Side-chain substitutions in a nanobody against TusB

The target is the sulfurtransferase complex subunit TusB: MLHTISTANQSIVDTQLISQQDAVLFWQNGVIIALQDNPLLNEIIKKTAHCYIIDNDIQARGLQPFIDPRVKIINMQQAVELTAINYPQMNWQ

The starting nanobody, numbered sequentially rather than by an antibody scheme, is: QVQLQESGGGLVQAGGSLRLSCAASGIISSYYFMAWYRQTPGKQRERIAIITPYGKTDYVDSVKGRFTISRDDAKNTMYLQMNSLIPEDTAVYYCNLLEYLDTGIEDFWGRGTQVTVSS

The predicted pose of the binder on its target:
Amino acid sequence: MLHTISTANQSIVDTQLISQQDAVLFWQNGVIIALQDNPLLNEIIKKTAHCYIIDNDIQARGLQPFIDPRVKIINMQQAVELTAINYPQMNWQ
Amino acid sequence: QVQLQESGGGLVQAGGSLRLSCAASGIISSYYFMAWYRQTPGKQRERIAIITPYGKTDYVDSVKGRFTISRDDAKNTMYLQMNSLIPEDTAVYYCNLLEYLDTGIEDFWGRGTQVTVSS
């Protein structure tokens, strides 16, 4: 399953719905969750190692130094590839 | 609306120190970055220091080791401690706040404060 997280509202994300084989993609306002020391990110990483963030959303504001190194930075082409192999999608927005 | 007010700028001798403050009002999210930018005439505004909601910091090389950014979230105030000042540090210094909301991401800017370092 692919979980997309595009909200800054961390309270809506239920990590019990995330399985080890799932992928998690942070984008748009969800960038705030992929920062180092974010407690929700630590819970997500315990569920799955397959965590990704869209490069455009961190480059636009110069935030790359603050992204947790356990989150892999990807481009839009790679994000499309995630949707092809990780289905169905669950959108946290 | 978020409003930012800088203070603490002025004239200082080379080798001296200044502490800039930026007081923020109107913040509605606990998830915001704060940064200091500076601009000299004829150049683009440069981000020189930034601090995350979790206290992580980053600096441009030209100020690293001399400047320290910090924040007091109880007062919604950011500081820039500027030590070992050199004439090349002369600029207008701007406070910036980047607020992450459920509905979008907003940038806010202060009016700027002049720092002048005399040789």

All structures and binding effects described here are computed estimates that await experimental confirmation.

The first step applies Y31S/F33W/P53L/G104N to the starting design, which serves as the reference. Predicted affinity is severely compromised, and the variant cannot be placed reliably on the target. In the reference, Tyr31 of CDR1 rests against the target's Gln10 and Ile32, and Phe33 meets its hydrophobic Ile32, Leu35 and Leu63. Binder residues Pro53 and Gly104 make only glancing contact. Shrinking one aromatic residue while enlarging the other may spoil the fit, but no single substitution can be blamed.

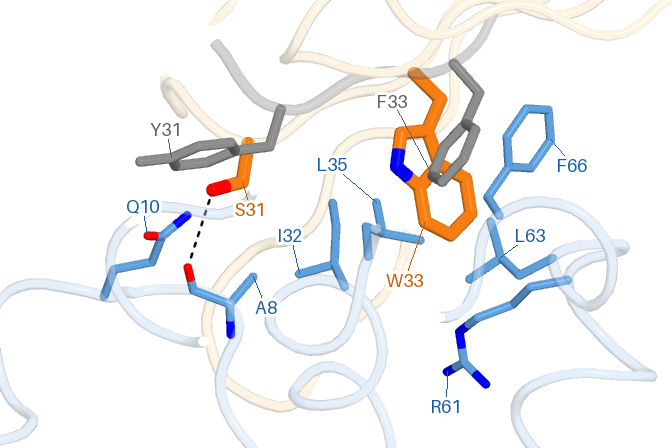
F33W and Y31S near the target's Gln10, Ile32, Leu35 and Leu63, with old side chains in gray, new ones in orange and target residues in blue. These views use one predicted model apiece and draw its polar contacts as dashes; the description keeps to bonds found in a majority of the models.

Applied to the same reference, F33L is predicted to disfavor binding strongly. No dependable binding mode emerges. Leucine is still hydrophobic, but it is smaller than phenylalanine and lacks its flat face. The surface formed by the target's Ile32, Leu35 and Leu63 therefore seems to demand a particular shape as well as nonpolar character.

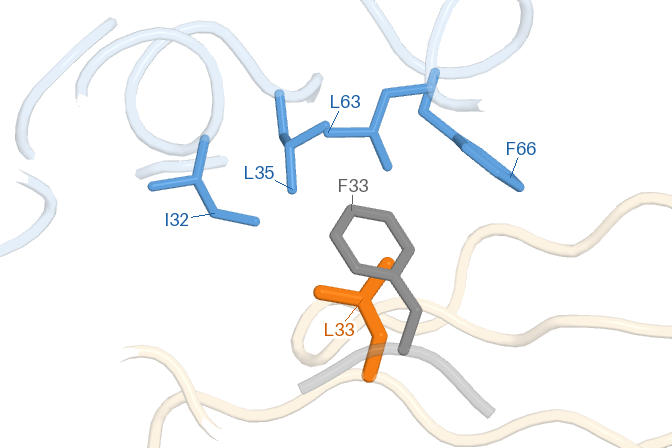
F33L beside the target's Ile32, Leu35, Leu63 and Phe66.

Incorporating Y54F in CDR2 is expected to boost affinity, and this variant becomes the reference. Tyr54 lies against the target's Leu35, Asp37 and Asn38 and forms a hydrogen bond with Asn38. Phenylalanine gives up that bond but keeps the packing, while the binder's Asp102 gains a hydrogen bond to the target's Thr7. The hydroxyl may contribute too little to repay the cost of shedding its water.

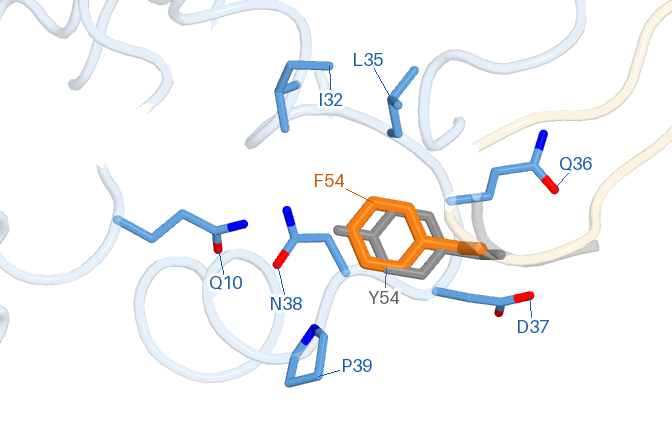
Y54F with the target's Leu35, Asp37, Asn38 and Pro39.

Variant F54H behaves in the prediction as a badly compromised binder. The contacts of Phe54 with the target's Leu35, Asp37 and Asn38 give way to an uncertain placement of the whole nanobody. Histidine is aromatic, but smaller and more polar. Its failure suggests that this site values a broad nonpolar ring, despite the polar target residues nearby.

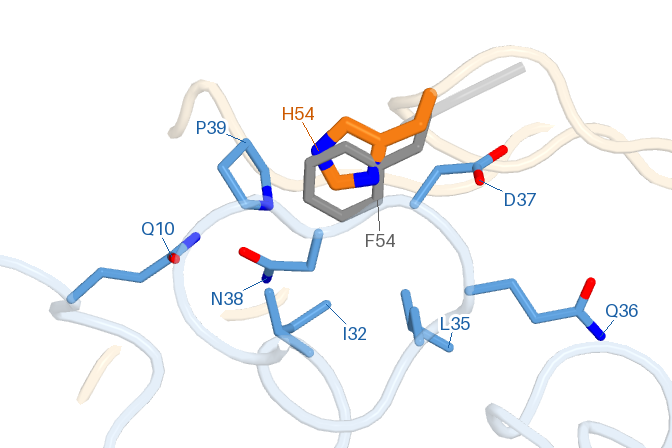
F54H, laid onto the earlier design's pose, near the target's Leu35, Asp37 and Asn38.

The computed outcome of I50L is a greatly destabilized complex. In the reference, Ile50 of CDR2 sits against the target's Phe66, whereas the leucine variant finds no well-defined orientation. The two side chains are isomers that branch at different carbons. Branching next to the backbone may be needed to fit the target's ring or to support the binder's own strand.

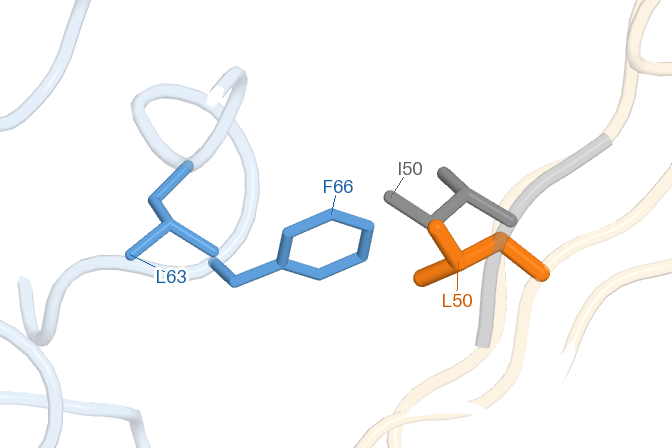
I50L beside the target's Leu63 and Phe66.

Under P53N, the predicted affinity moves sharply downward. Pro53 only grazes the target's Leu35, so its contacts do not explain why the variant has no credible docked arrangement. Proline restricts the backbone, and one plausible inference is that it holds CDR2 in the shape that presents the neighboring Phe54.

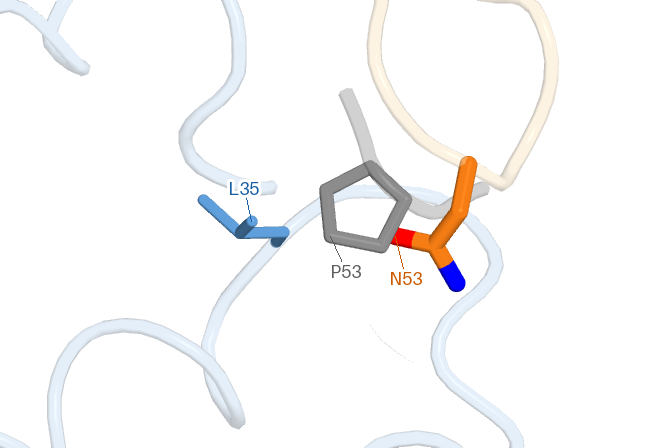
P53N next to the target's Leu35.

The predicted affinity for F54Y/L101G/T103D/G104S is heavily compromised, and the binding geometry is unresolved. Tyr54 is compatible with a defined complex in the starting design, so suspicion falls mainly on the CDR3 substitutions. In the reference, the backbone of Leu101 forms a hydrogen bond with the target's Asn29, Gly104 brushes the same residue, and Thr103 has no lasting contact. Moving a glycine and adding a charge could reshape this loop, although the effects cannot be separated.

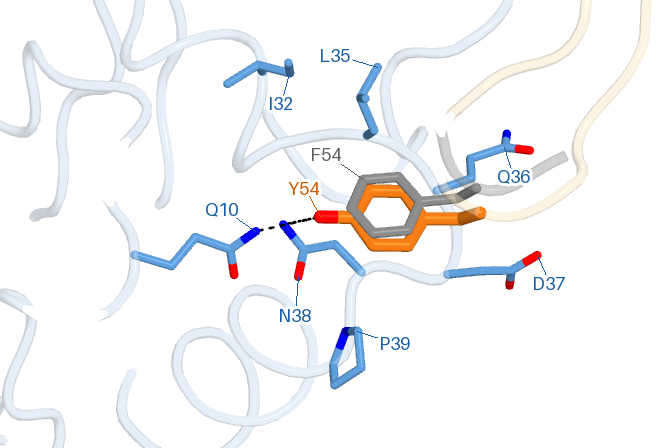
F54Y with the target's Leu35, Asp37 and Asn38.

Applied to the reference, which still carries only Y54F, F33R/L98P/L101G/G104H strongly disfavors binding in the model. No trustworthy complex is obtained. Arginine brings a charge to the position facing the target's Ile32, Leu35 and Leu63. Proline replaces the leucine that leans on the target's Arg61, and the other two substitutions alter CDR3 near the target's Asn29. Any of these could be damaging.

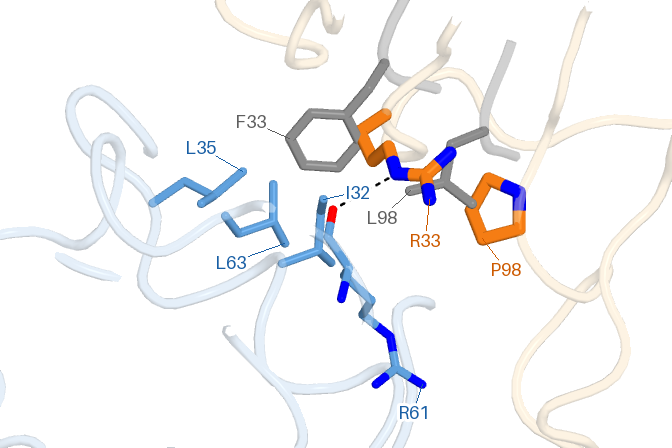
F33R and L98P near the target's Ile32, Leu35, Arg61 and Leu63.

Incorporating T103N is predicted to raise affinity, and the substitution joins Y54F in the reference. Thr103 has no persistent partner, and Asn103 comes only lightly into contact with the target's Ser6, Thr7 and Asn29. The clearer changes lie around it in CDR3. Tyr100 now reaches the target's Val31, and the Gly104 backbone forms a hydrogen bond with its Asn29. The binder's Asp102 loses a side-chain hydrogen bond to the target's Thr7 but settles against its Asn9. Asparagine is common in turns and may favor a loop shape that seats these neighbors better.

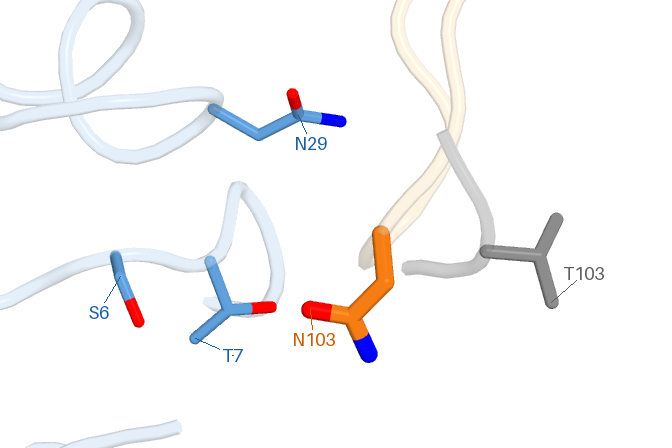
T103N with the target's Ser6, Thr7 and Asn29.

Variant Y100F is modelled as a weaker binder than the reference and is set aside. Both rings lie against the target's Asn29, Val31 and Ile32, so the local contacts offer little explanation. The binder's Asp102 does lose its contact with the target's Asn9, which may reflect a small shift of CDR3. Removing a tyrosine hydroxyl, helpful at position 54, is evidently no general rule.

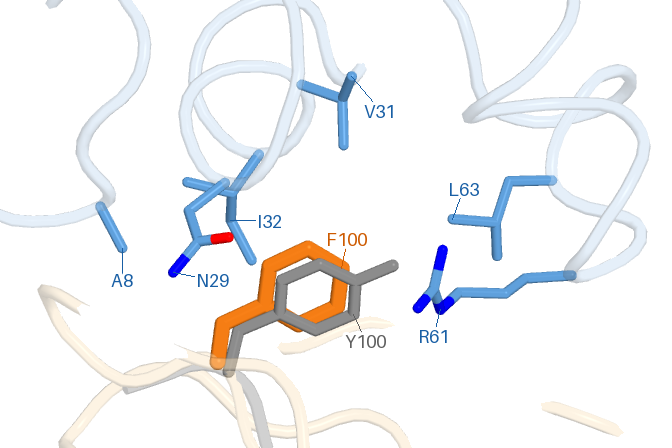
Y100F near the target's Asn29, Val31 and Ile32.

The predicted outcome of F33Y/T52Q/D102S/G104L is a severe destabilization of the complex. The model cannot settle on how this variant would sit. Tyrosine adds a hydroxyl at the hydrophobic site of Phe33, and glutamine lengthens the side chain facing the target's Phe66. In the reference, Asp102 makes backbone hydrogen bonds with the target's Thr7 and Ala8, and Gly104 makes one with its Asn29. Such bonds depend on loop shape, which a bulky leucine could disturb, but the responsible substitution is not isolated.

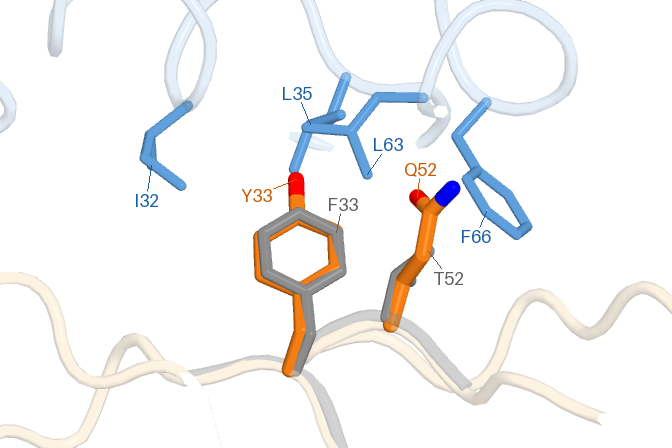
F33Y and T52Q, laid onto the earlier design's pose, beside the target's Ile32, Leu35, Leu63 and Phe66.

Under F54N/D58S/L101H/N103K, the expected affinity falls steeply, and no convincing interface remains. Asn54 lacks the ring that covers the target's Leu35, Asp37 and Asn38, and Ser58 shortens a side chain that meets its Pro65 and Phe66. The other substitutions alter CDR3 near the target's Asn29. The result agrees with a need for a nonpolar ring at position 54 without proving it.

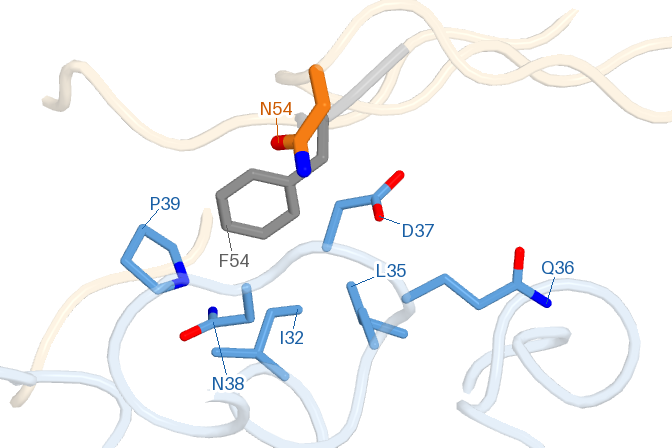
F54N with the target's Leu35, Asp37 and Asn38.

The computed affinity for I105E is greatly compromised. Ile105 of CDR3 rests against the target's Arg61, so glutamate might seem a natural salt-bridge partner. Instead, Glu105 leaves Arg61 and merely skims the target's Asn29. The binder's framework residue Arg47 loses its hydrogen bond to the Arg61 backbone, and its Tyr31 loses a hydrogen bond to the target's Gln10 and contact with Ile32. New contacts from Phe54 to the target's Pro39 and from Tyr100 to Arg61 do not compensate. A nearby opposite charge apparently helps little if the geometry does not allow pairing.

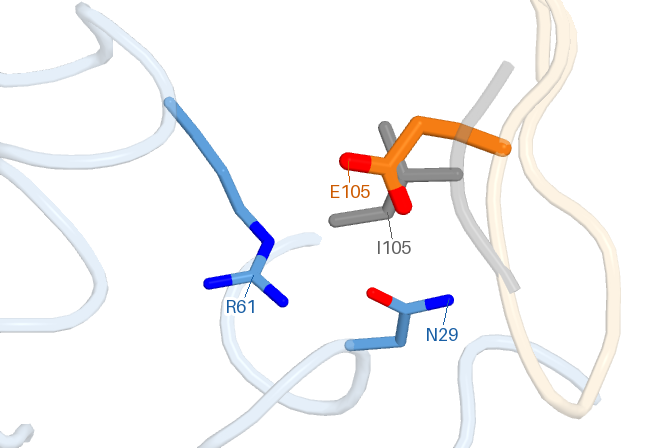
I105E near the target's Asn29 and Arg61.

Applied to the reference bearing Y54F/T103N, Y31N/T52S/Y100F/I105T is predicted to favor binding, and all four substitutions are carried forward. Asn31 exchanges the tyrosine's contacts with the target's Gln10 for a hydrogen bond to the backbone of its Ala8, while staying against Ile32. Thr105, branched like isoleucine, keeps the packing on the target's Arg61 and adds a hydrogen bond to it. Ser52 and Phe100 retain the partners of the residues they replace, and Phe33 shifts from the target's Ile32 to its Phe66. The new hydrogen bonds may help, but the credit belongs to the combination. Since Y100F alone is unfavorable, its cost is either outweighed here or dependent on context.

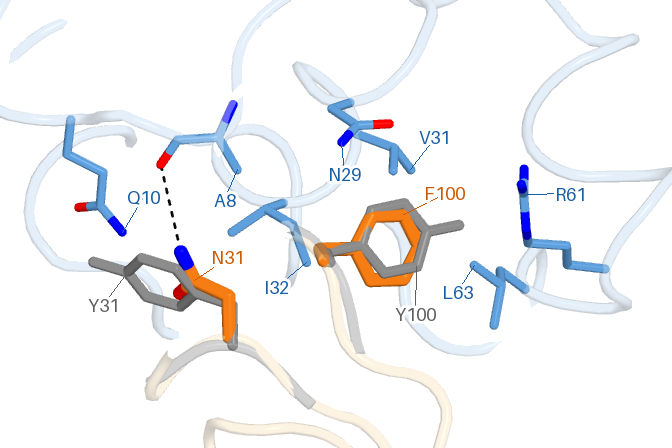
Y100F and Y31N with the target's Ala8, Gln10, Asn29, Val31 and Ile32.

Incorporating F33I/P53R/F54L/T57P into this new reference is expected to reduce affinity drastically. The variant has no reliably modelled position on the target. It removes the ring of Phe33 from the target's Leu35, Leu63 and Phe66, and that of Phe54 from Leu35 and Asp37 through Pro39. It also takes proline from position 53 and introduces one at position 57, close to the target's Phe66. Both packing and CDR2 shape may suffer.

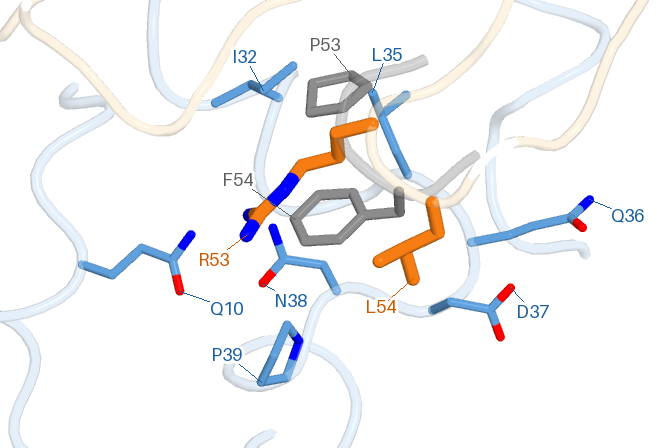
F54L and P53R near the target's Leu35, Asp37, Asn38 and Pro39.

Variant F100W behaves in the model as a far poorer binder, and the reference stands. Tryptophan keeps the contacts with the target's Asn29, Val31 and Ile32 and also reaches its Leu63. The contacts alone therefore do not account for the loss. The larger ring system may crowd a site that accommodates phenylalanine or tyrosine.

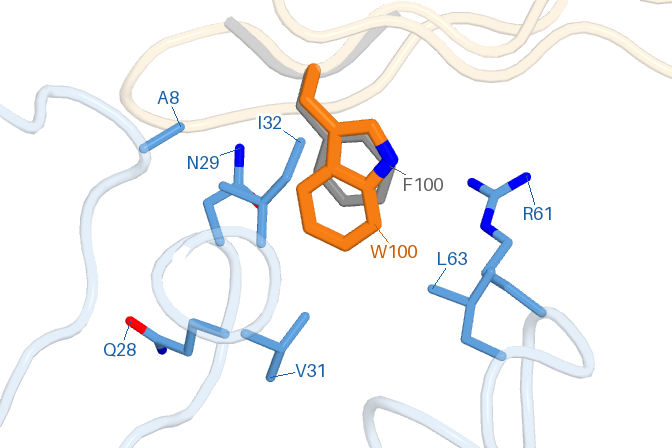
F100W beside the target's Asn29, Val31, Ile32 and Leu63.

The best design overall carries Y31N/T52S/Y54F/Y100F/T103N/I105T and is predicted to bind far better than the starting nanobody, with a confidently modelled interface. Its sequence is: QVQLQESGGGLVQAGGSLRLSCAASGIISSNYFMAWYRQTPGKQRERIAIISPFGKTDYVDSVKGRFTISRDDAKNTMYLQMNSLIPEDTAVYYCNLLEFLDNGTEDFWGRGTQVTVSS

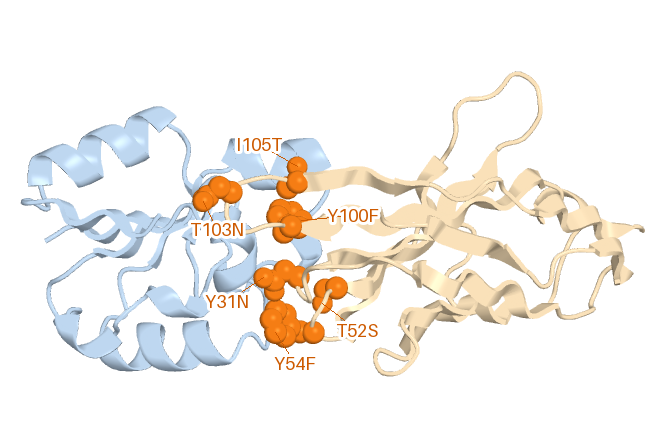
The whole final complex, with the target in pale blue, the binder in pale orange and the side chains that differ from the start as orange spheres.

The predictions favor a binder that covers the target's Ile32, Leu35, Leu63 and Phe66 with closely fitted side chains. Binder position 33 prefers phenylalanine and position 50 isoleucine, with leucine a poor replacement for either. Position 54 prefers a nonpolar phenyl ring against the target's Leu35 and Asp37 through Pro39, supported by Pro53. Position 100 needs a ring of phenylalanine or tyrosine size against the target's Asn29, Val31 and Ile32.

Around this core, the predictions favor compact polar residues and a well-seated CDR3. Asn103 accompanies a loop that makes backbone hydrogen bonds with the target's Thr7, Ala8 and Asn29. Asn31 and Thr105 form hydrogen bonds with the target's Ala8 and Arg61 respectively, and Ser52 meets its Phe66, although these three are supported only as part of a combination. The binder's Arg47 holds the backbone of the target's Arg61 and Gly62 and is never varied. The clearest things to avoid are histidine at position 54, asparagine in place of Pro53, tryptophan at 100 and glutamate at 105. Replacing Leu101 or Gly104 also calls for caution, since every combination that does so is predicted to bind far worse.